The target was the molybdopterin synthase sulfur carrier subunit from Pseudomonadota: MSKPITLLYFAWLRERIGLAHEEIVLPDDVDTVEALIGYLRARGPRYAEALRPHETIRCAINQDFVEAGSRIHANDEVAFFPPVTGG

The starting binder was a nanobody (VHH), numbered sequentially along its chain: DVQLQASGGGSVQAGGSLRLSCVASQNVSDFLMVGWYRQVPGSQRERVALIFQTDTIYAGSVEGRFTISRDNAKNSIYLQMNNLKPEDSAVYYCRAMLRTSYWGQGTQVTVSS

Structure prediction before any mutation:
């Protein structure tokens, strides 16, 4: 069963990818943030450049910061931010 | 610990305007992201508008009609809603994110045709 999700991109990620947001449908086997990043990188060079390995990128699911192993469910909002000092 | 208090809802005819306000218990500039969501009974809350630093994102259904802003001096987050439609009727919730996110209590917006 496919997973529709919303992706949000901010700051230099938004500029590099060329989109502020998009809706996509993920395969069932893309079920973590880490897997999602790999999936997005494979979509094209803009994504691969924005989501380079070793780049520290913060991720939030439904506006809660999450780790790379966190699971993604249908209808989640997954946001990517540059590394920022939140406190 | 963070408290958000939303206000400004009410009843208005289609084509009208409302301005929602959300007052935070701490400096609004401390939040990484602020925004407004809305919910009709029986549905999930949906994103209306977000601010991250100077970037804004709007739902397609409200783009061009709604404007999100924040006023650091007043510790407030605003949603200016113009050209309101009956489809905009919902409870509107403000939300703010530090490490995790916090919700306001909601304010009802009712748009009649």
């Amino acid at each position: 069963m496919s997973k529709p999700i919303t992706l949000l991109y901010f700051a230099w990620l938004r500029e590099r990818i060329g989109l502020a947001h998009e809706e996509i449908v993920l395969p069932d086997d893309v079920d973590t943030v880490e897997a999602l990043i790999g999936y997005l990188r494979a979509r094209g060079p803009r994504y691969a450049e924005a989501l380079r390995p070793h780049e520290t990128i913060r991720c939030a699911i439904n506006q809660d910061f999450v780790e790379a192993g966190s699971r993604i469910h249908a209808n989640d909002e997954v946001a990517f931010f540059p590394p920022v000092t939140g406190g | 610990d963070v408290q958000l208090q939303a206000s400004g809802g009410g009843s208005v005819q289609a084509g009208g305007s409302l301005r929602l306000s959300c007052v935070a218990s701490q400096n609004v500039s401390d939040f990484l992201m602020v925004g407004w969501y809305r919910q009709v009974p029986g549905s999930q809350r949906e994103r209306v508008a977000l601010i991250f630093q100077t970037d804004t994102i709007y739902a397609g259904s409200v783009e061009g009609r709604f404007t999100i802003s924040r006023d650091n001096a007043k510790n407030s987050i605003y949603l200016q809603m113009n050209n309101l439609k009956p489809e905009d009727s919902a409870v509107y919730y403000c939300r703010a994110m530090l490490r995790t996110s916090y919700w306001g209590q909601g304010t009802q917006v009712t748009v009649s045709s």

On the target, the site combined a hydrophobic strand surface (Leu8, Phe10, Phe81), the loop from Asn62 to Phe65, and the charged residues Arg14 and Glu77. The binder's CDR2 lay near the target's Phe10, and its CDR3 ran along that loop. All structures and binding outcomes here were computed, and none was measured. Each trial was compared with the parent, the best design up to that point.

## Trial 1: Asp30Tyr, Arg95Tyr, Leu98Phe

In the binder, Asp30 of CDR1 had no steady contact. In CDR3, Arg95 hydrogen-bonded to the backbone of target Asn62 and packed on Gln63, while Leu98 grazed target Phe65. Should these three aromatic substitutions be adopted, the prediction ran, the target would be held more weakly. No reliable pose emerged, and no single substitution could be blamed.

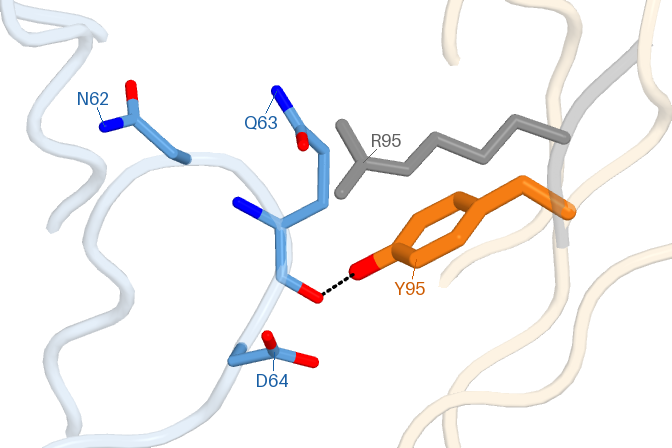
Arg95Tyr near target Asn62, Gln63 and Asp64, with the old side chain gray, the new one orange and target residues blue. Dashes in these pictures mark polar contacts in a single prediction; the text goes by what most predictions agree on, which may be fewer bonds.

## Trial 2: Leu32Phe

Leu32, in the binder's CDR1, packed against target Phe65. In this binder, Leu32Phe reduced predicted binding, and the complex could not be modelled with confidence. Phenylalanine kept the hydrophobic character, so its larger, rigid ring may have been the difficulty.

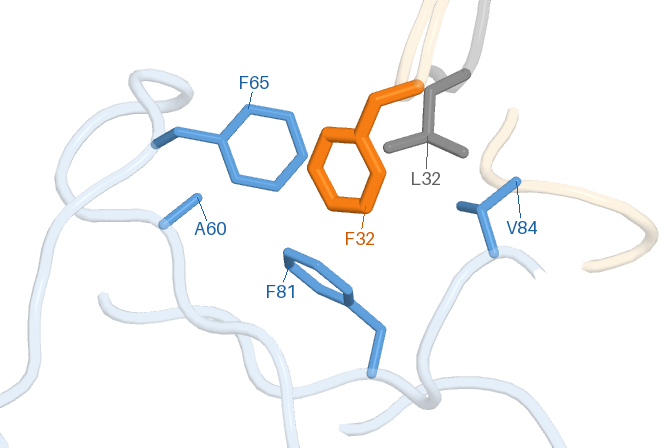
Leu32Phe among target Ala60, Phe65, Phe81 and Val84.

## Trial 3: Arg99Tyr

The binder's Arg99, in CDR3, only brushed target Phe65. In silico, Arg99Tyr lowered affinity for the target. A tyrosine might in principle stack on a phenylalanine, but no dependable pose supported that, and the arginine's faint contact did not explain the loss.

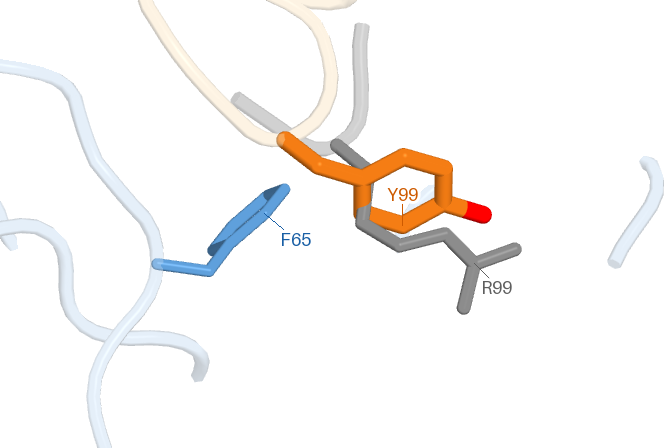
Arg99Tyr beside target Phe65.

## Trial 4: Thr100Phe

Thr100, in the binder's CDR3, hydrogen-bonded to target Asp64. Thr100Phe appeared detrimental to predicted binding and left the binder's placement uncertain. Exchanging a hydroxyl for a bulky nonpolar ring probably suited the neighboring carboxylate poorly.

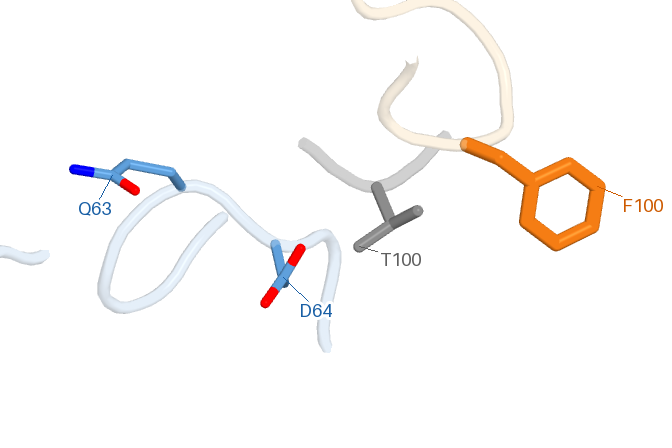
Thr100Phe near target Gln63 and Asp64.

## Trial 5: Leu50Asn

Leu50, in the binder's CDR2, lay in marginal contact with target Leu8, Phe10 and Gln63. With Leu50Asn adopted, the target was expected to be held more weakly. The model settled on no convincing arrangement. An amide may have been costly in these largely hydrophobic surroundings, where it could shed water without finding a replacement partner.

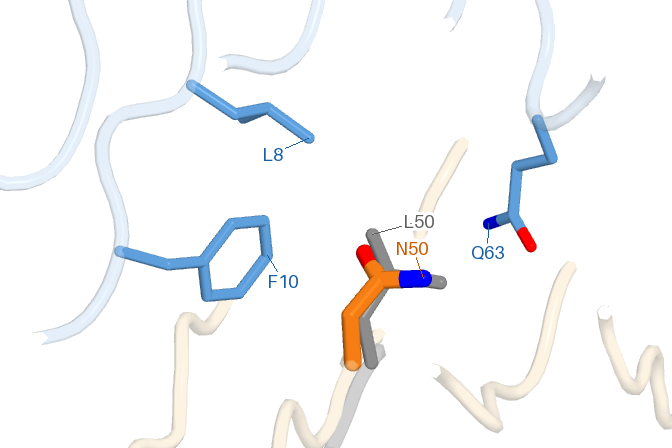
Leu50Asn near target Leu8, Phe10 and Gln63.

## Trial 6: Leu50Thr, Arg95Tyr, Arg99Tyr

The binder's Leu50 skimmed target Leu8, Phe10 and Gln63, Arg95 engaged target Asn62 and Gln63, and Arg99 grazed target Phe65. Together, the three substitutions reduced computed binding and gave no trustworthy pose. Arg99Tyr had already been unfavorable alone, so little could be learned about the other two.

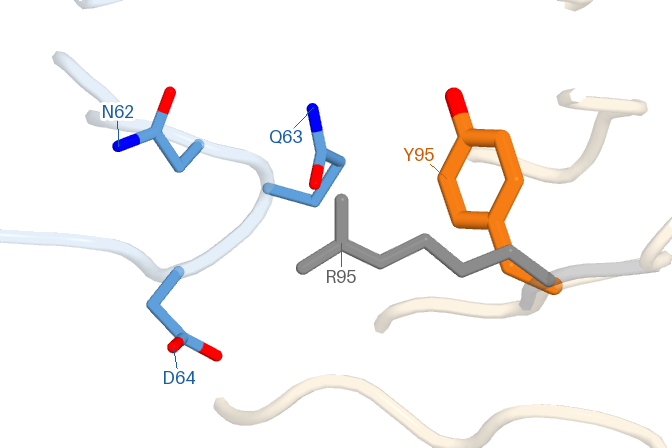
Arg95Tyr beside target Asn62, Gln63 and Asp64.

## Trial 7: Arg99Ser

Here the binder's Arg99, with its light touch on target Phe65, became a small polar residue. In silico, Arg99Ser lowered affinity, and the docking was unresolved. Since both a large and a small neutral replacement had fared worse, arginine's charge or its influence on CDR3 shape may have mattered.

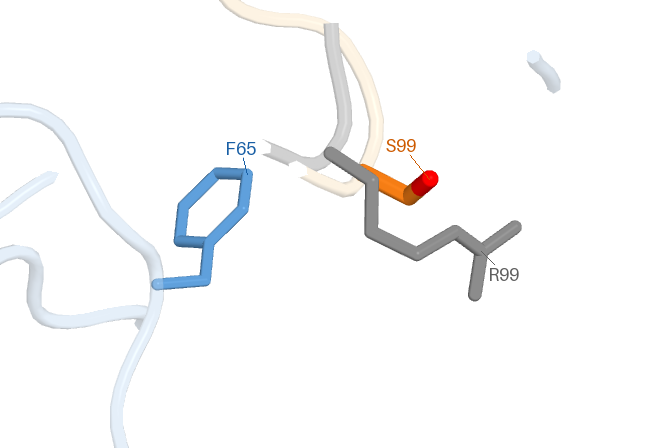
Arg99Ser beside target Phe65.

## Trial 8: Phe52Met, Arg99Tyr, Thr100Lys

Phe52, in the binder's CDR2, packed on target Phe10, Phe81 and Pro82. The binder's Arg99 brushed target Phe65, and its Thr100 hydrogen-bonded to target Asp64. The combination appeared detrimental to modelled binding. Lysine could in principle pair with aspartate, but there was no credible pose to show it, and Arg99Tyr again confounded the reading.

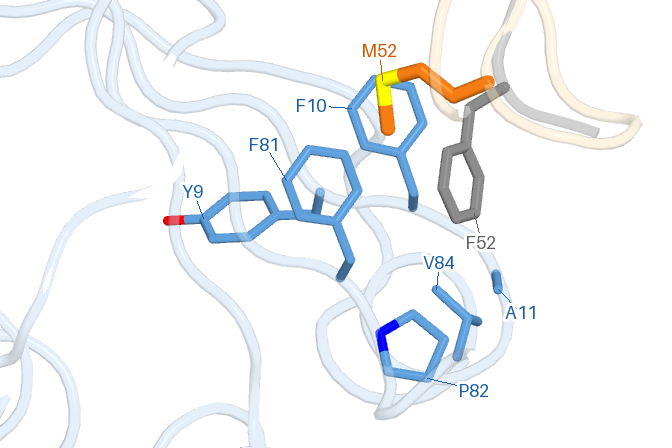
Phe52Met, with the variant laid onto the parent's pose, near target Phe10, Phe81 and Pro82.

## Trial 9: Phe52Ile

This time the binder's Phe52, resting on target Phe10, Phe81 and Pro82, was changed alone. Were Phe52Ile adopted, the model indicated, the target would be held more weakly. No firm pose was found. Hydrophobicity alone seemed insufficient, perhaps because a flat ring fitted against the target's aromatic residues better than a branched chain.

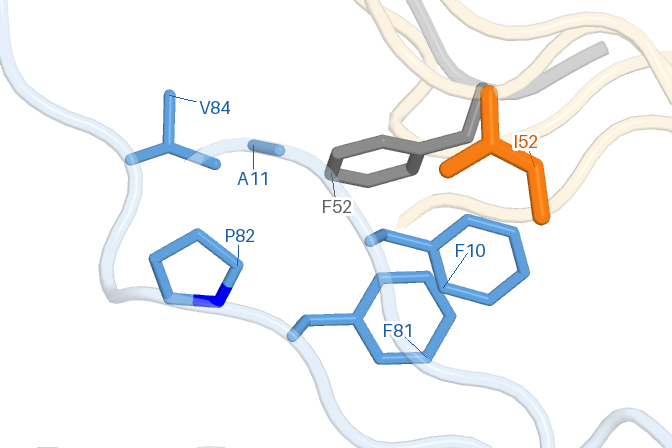
Phe52Ile near target Phe10, Phe81, Pro82 and Val84.

## Trial 10: Ser101Gly

Ser101, in the binder's CDR3, packed on target Gln63 and hydrogen-bonded to Asp64 through both side chain and backbone. In this binder, Ser101Gly boosted predicted binding, and the variant became the parent.

Gly101 kept the backbone bond to target Asp64 and formed a backbone-to-backbone hydrogen bond with Gln63. Elsewhere, the binder's Met33 lost its packing on target Phe81. Glycine's small size and conformational freedom probably let the two main chains approach, which seemed worth more than the serine hydroxyl.

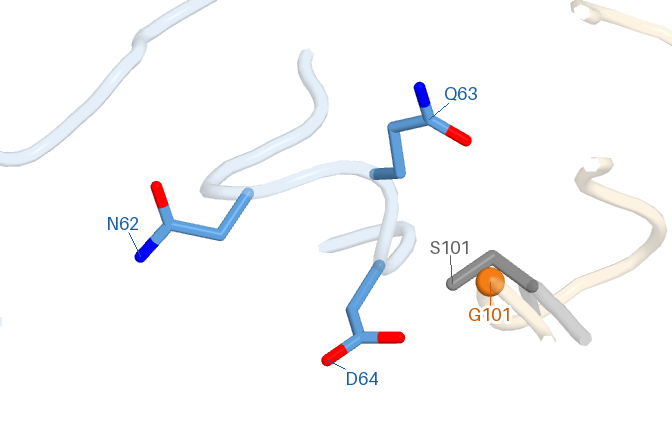
Ser101Gly against target Asn62, Gln63 and Asp64.

## Trial 11: Gln53Arg, Thr100Ser, Gly101Ser

Gln53, in the binder's CDR2, had no stable contact. Its Thr100 hydrogen-bonded to target Asp64, and Gly101 made backbone bonds to target Gln63 and Asp64. In silico, the three substitutions lowered affinity sharply, leaving no well-defined complex. Restoring serine at 101 plausibly undid the previous gain, though the other changes could also have contributed.

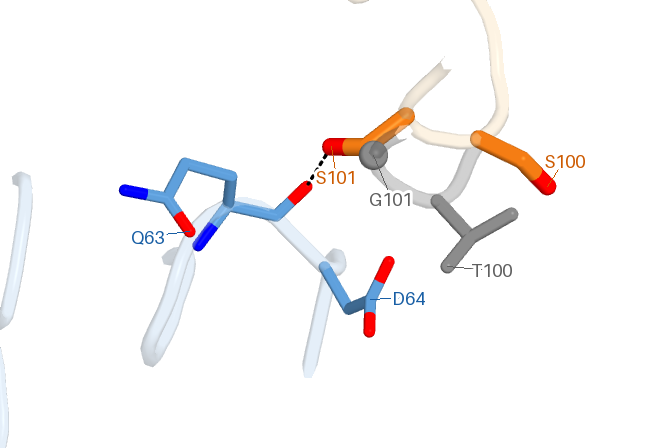
Gly101Ser and Thr100Ser near target Gln63 and Asp64.

## Trial 12: Asp55Glu, Ile57Val, Arg95Gln

In the parent's CDR2, Asp55 packed on target Phe10 and hydrogen-bonded to the backbone of Ala11, while Ile57 packed on target Leu8, Phe10, Ala20 and His21. The binder's Arg95 bonded to the backbone of target Asn62 and lay against Gln63. The set appeared beneficial to predicted binding, and all three substitutions were carried forward.

The longer Glu55 kept the old contacts and reached target Arg14, packing on it and forming a salt bridge. The smaller Val57 retained target Phe10 and His21. Gln95 gave up target Asn62 but hydrogen-bonded to Gln63 while still packing on it, as suits two amides. The binder's Met33 moved from target Gln63 back to Phe81, and its Arg47 gained packing on target His21. This trial alone could not apportion the credit.

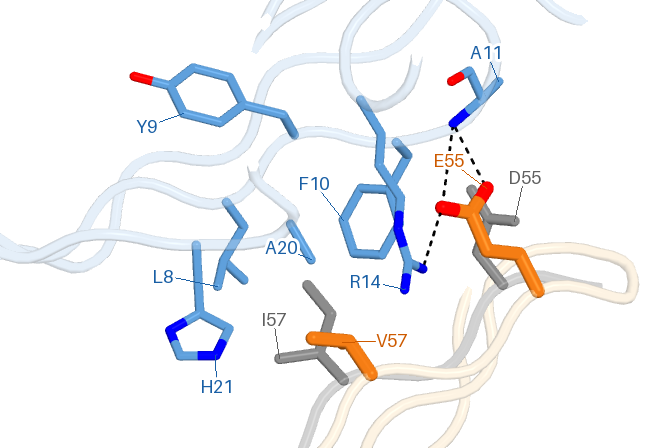
Ile57Val and Asp55Glu near target Leu8, Phe10, Ala11, Arg14, Ala20 and His21.

## Trial 13: Glu55Asp

The binder's Glu55 packed on target Phe10 and Arg14, bonded to the Ala11 backbone and formed the salt bridge with Arg14. Should Glu55Asp be adopted, the target was predicted to be held about equally tightly, so the parent kept Glu55.

Asp55 retained only the bond to target Ala11. The binder's Phe52 gained packing on target Pro82, and its Arg47 lost target His21. The salt bridge thus seemed dispensable, suggesting that the gain in trial 12 came mainly from Ile57Val, Arg95Gln or both.

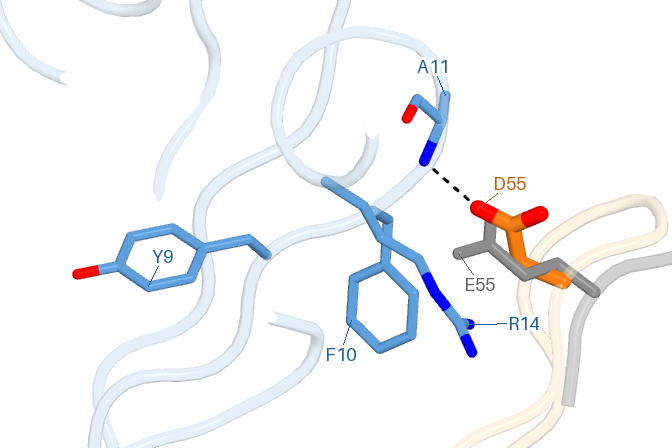
Glu55Asp near target Phe10, Ala11 and Arg14.

## Trial 14: Gln95Arg, Leu98Ser, Arg99Gly

In the binder's CDR3, Gln95 bonded to and packed on target Gln63, and Leu98 grazed target Phe65. Arg99 now packed on Phe65 and shared a backbone hydrogen bond with it, though it lay near the like charge of target Arg58. In this binder, the three substitutions greatly reduced computed binding, and no pose could be trusted. Any relief of charge repulsion was apparently outweighed, perhaps by lost contacts or a looser loop.

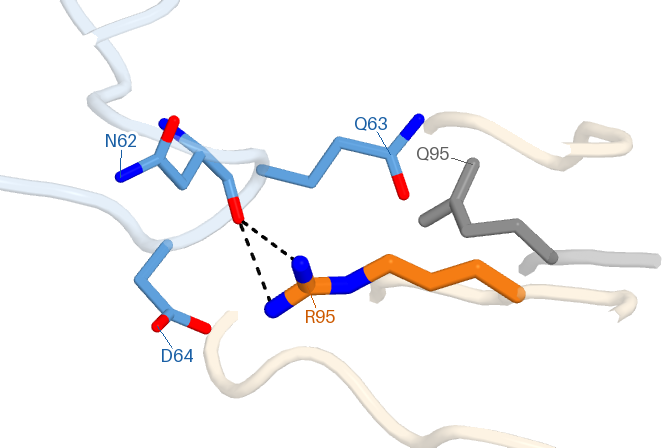
Gln95Arg near target Asn62, Gln63 and Asp64.

## Trial 15: Phe52Leu

In the current parent, the binder's Phe52 packed on target Phe10, Phe81 and Val84. In silico, Phe52Leu lowered affinity steeply and produced no reliable model of the complex. Leucine, like isoleucine before it, was hydrophobic but no substitute, strengthening the inference that this patch favored an aromatic ring.

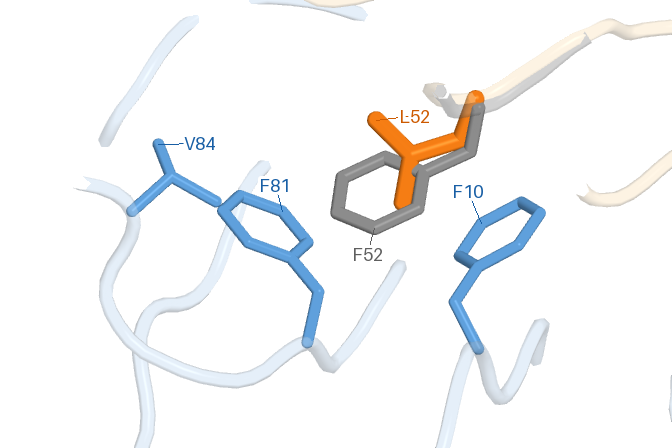
Phe52Leu, with the variant laid onto the parent's pose, near target Phe10, Phe81 and Val84.

## Trial 16: Leu32Asp

The binder's Leu32 by now packed on target Phe65, Phe81 and Val84. Leu32Asp appeared severely detrimental to predicted binding, with the pose left undetermined. Burying a carboxylate among nonpolar groups was probably costly. Taken with Leu32Phe, this suggested a need for both hydrophobicity and the right size.

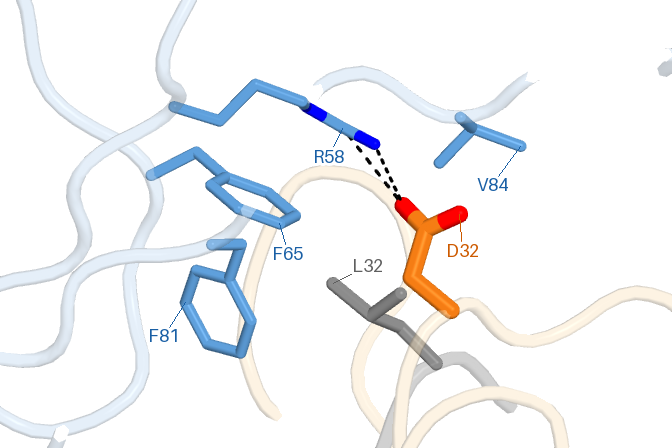
Leu32Asp among target Arg58, Phe65, Phe81 and Val84.

## Trial 17: Met97Ile

Met97, in the binder's CDR3, lay across target Ala60, Gln63, Asp64 and Phe65. With Met97Ile adopted, the target was expected to be held far more weakly. The binder could not be placed with assurance. Methionine's flexible, unbranched chain may have followed the target loop in a way that the shorter, β-branched isoleucine could not.

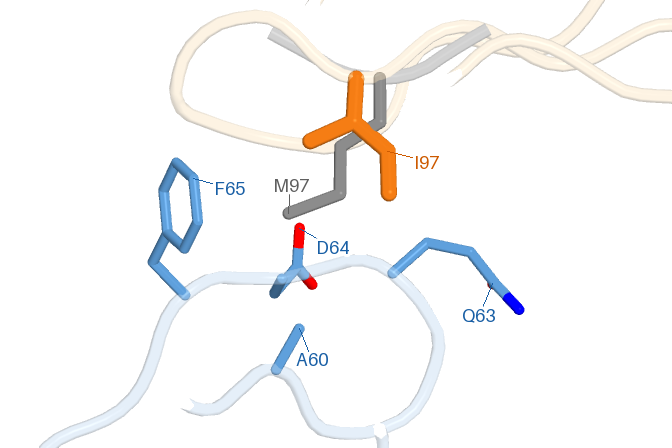
Met97Ile against target Ala60, Gln63, Asp64 and Phe65.

## Trial 18: Leu98Arg

Leu98, in the binder's CDR3, made only glancing contact with target Phe65. In this binder, Leu98Arg boosted modelled binding, and the variant became the parent.

Arg98 touched target Phe65 just as lightly. The binder's framework residue Trp103 gained packing on target Gln63, while its Met97 lost target Asp64. Direct contacts did not explain the improvement, although a charged residue at a seemingly exposed position may have helped CDR3 settle.

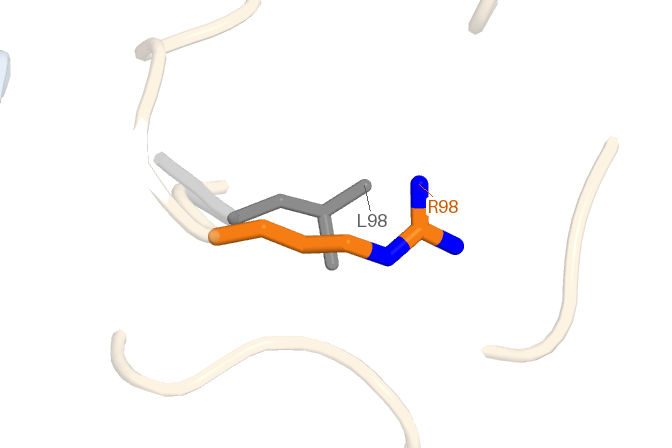
Leu98Arg, with no target residue close enough to be drawn.

## Trial 19: Glu55Val

The binder's Glu55 still packed on target Phe10 and Arg14, with its hydrogen bond to the Ala11 backbone and its salt bridge to Arg14. In silico, Glu55Val lowered affinity drastically and yielded no credible pose. Aspartate had served about as well without the salt bridge, so the likelier loss was the bond to target Ala11, which valine's side chain could not make.

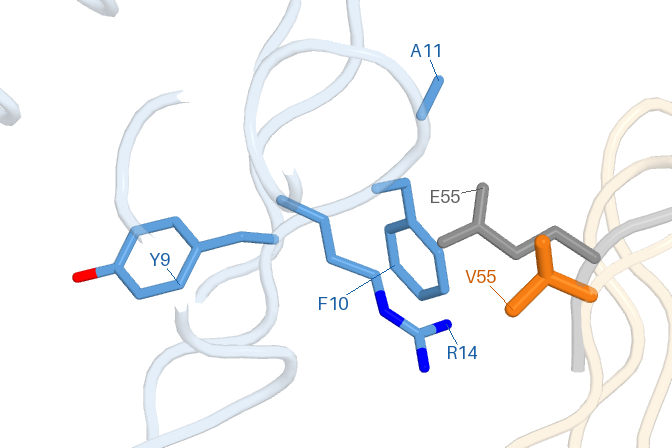
Glu55Val near target Phe10, Ala11 and Arg14.

## What the target favored

The best design came from trial 18 and carried Asp55Glu, Ile57Val, Arg95Gln, Leu98Arg and Ser101Gly. Its predicted binding was far better than that of the start, although the modelled interface was only moderately confident.

Its sequence was: DVQLQASGGGSVQAGGSLRLSCVASQNVSDFLMVGWYRQVPGSQRERVALIFQTETVYAGSVEGRFTISRDNAKNSIYLQMNNLKPEDSAVYYCQAMRRTGYWGQGTQVTVSS

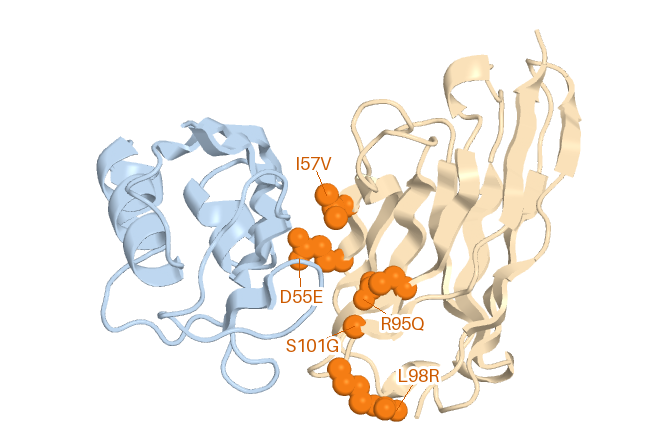
The whole final complex, with the target pale blue, the binder pale orange and the side chains that differ from the start as orange spheres.

Against the target's hydrophobic surface of Phe10, Phe65 and Phe81, the predictions favored closely fitted binder residues: an aromatic ring at 52, leucine at 32 and flexible methionine at 97. Binder position 55 did best with a carboxylate of either length, able to bond to the backbone of target Ala11. The binder's Met33, Tyr37 and Arg47 also carried the modelled interface, the last through a salt bridge with target Glu77, but were never varied.

Along the target's Gln63 to Phe65 loop, the predictions favored backbone hydrogen bonding, with glycine at binder position 101 and arginine retained at 99. Arginine at 98 was also favored, for unclear reasons, while Gln95 and Val57 were supported only jointly. The predictions argued against new aromatic bulk at binder positions 32, 99 and 100, asparagine at 50, aspartate at 32, and branched aliphatic replacements at 52, 55 and 97.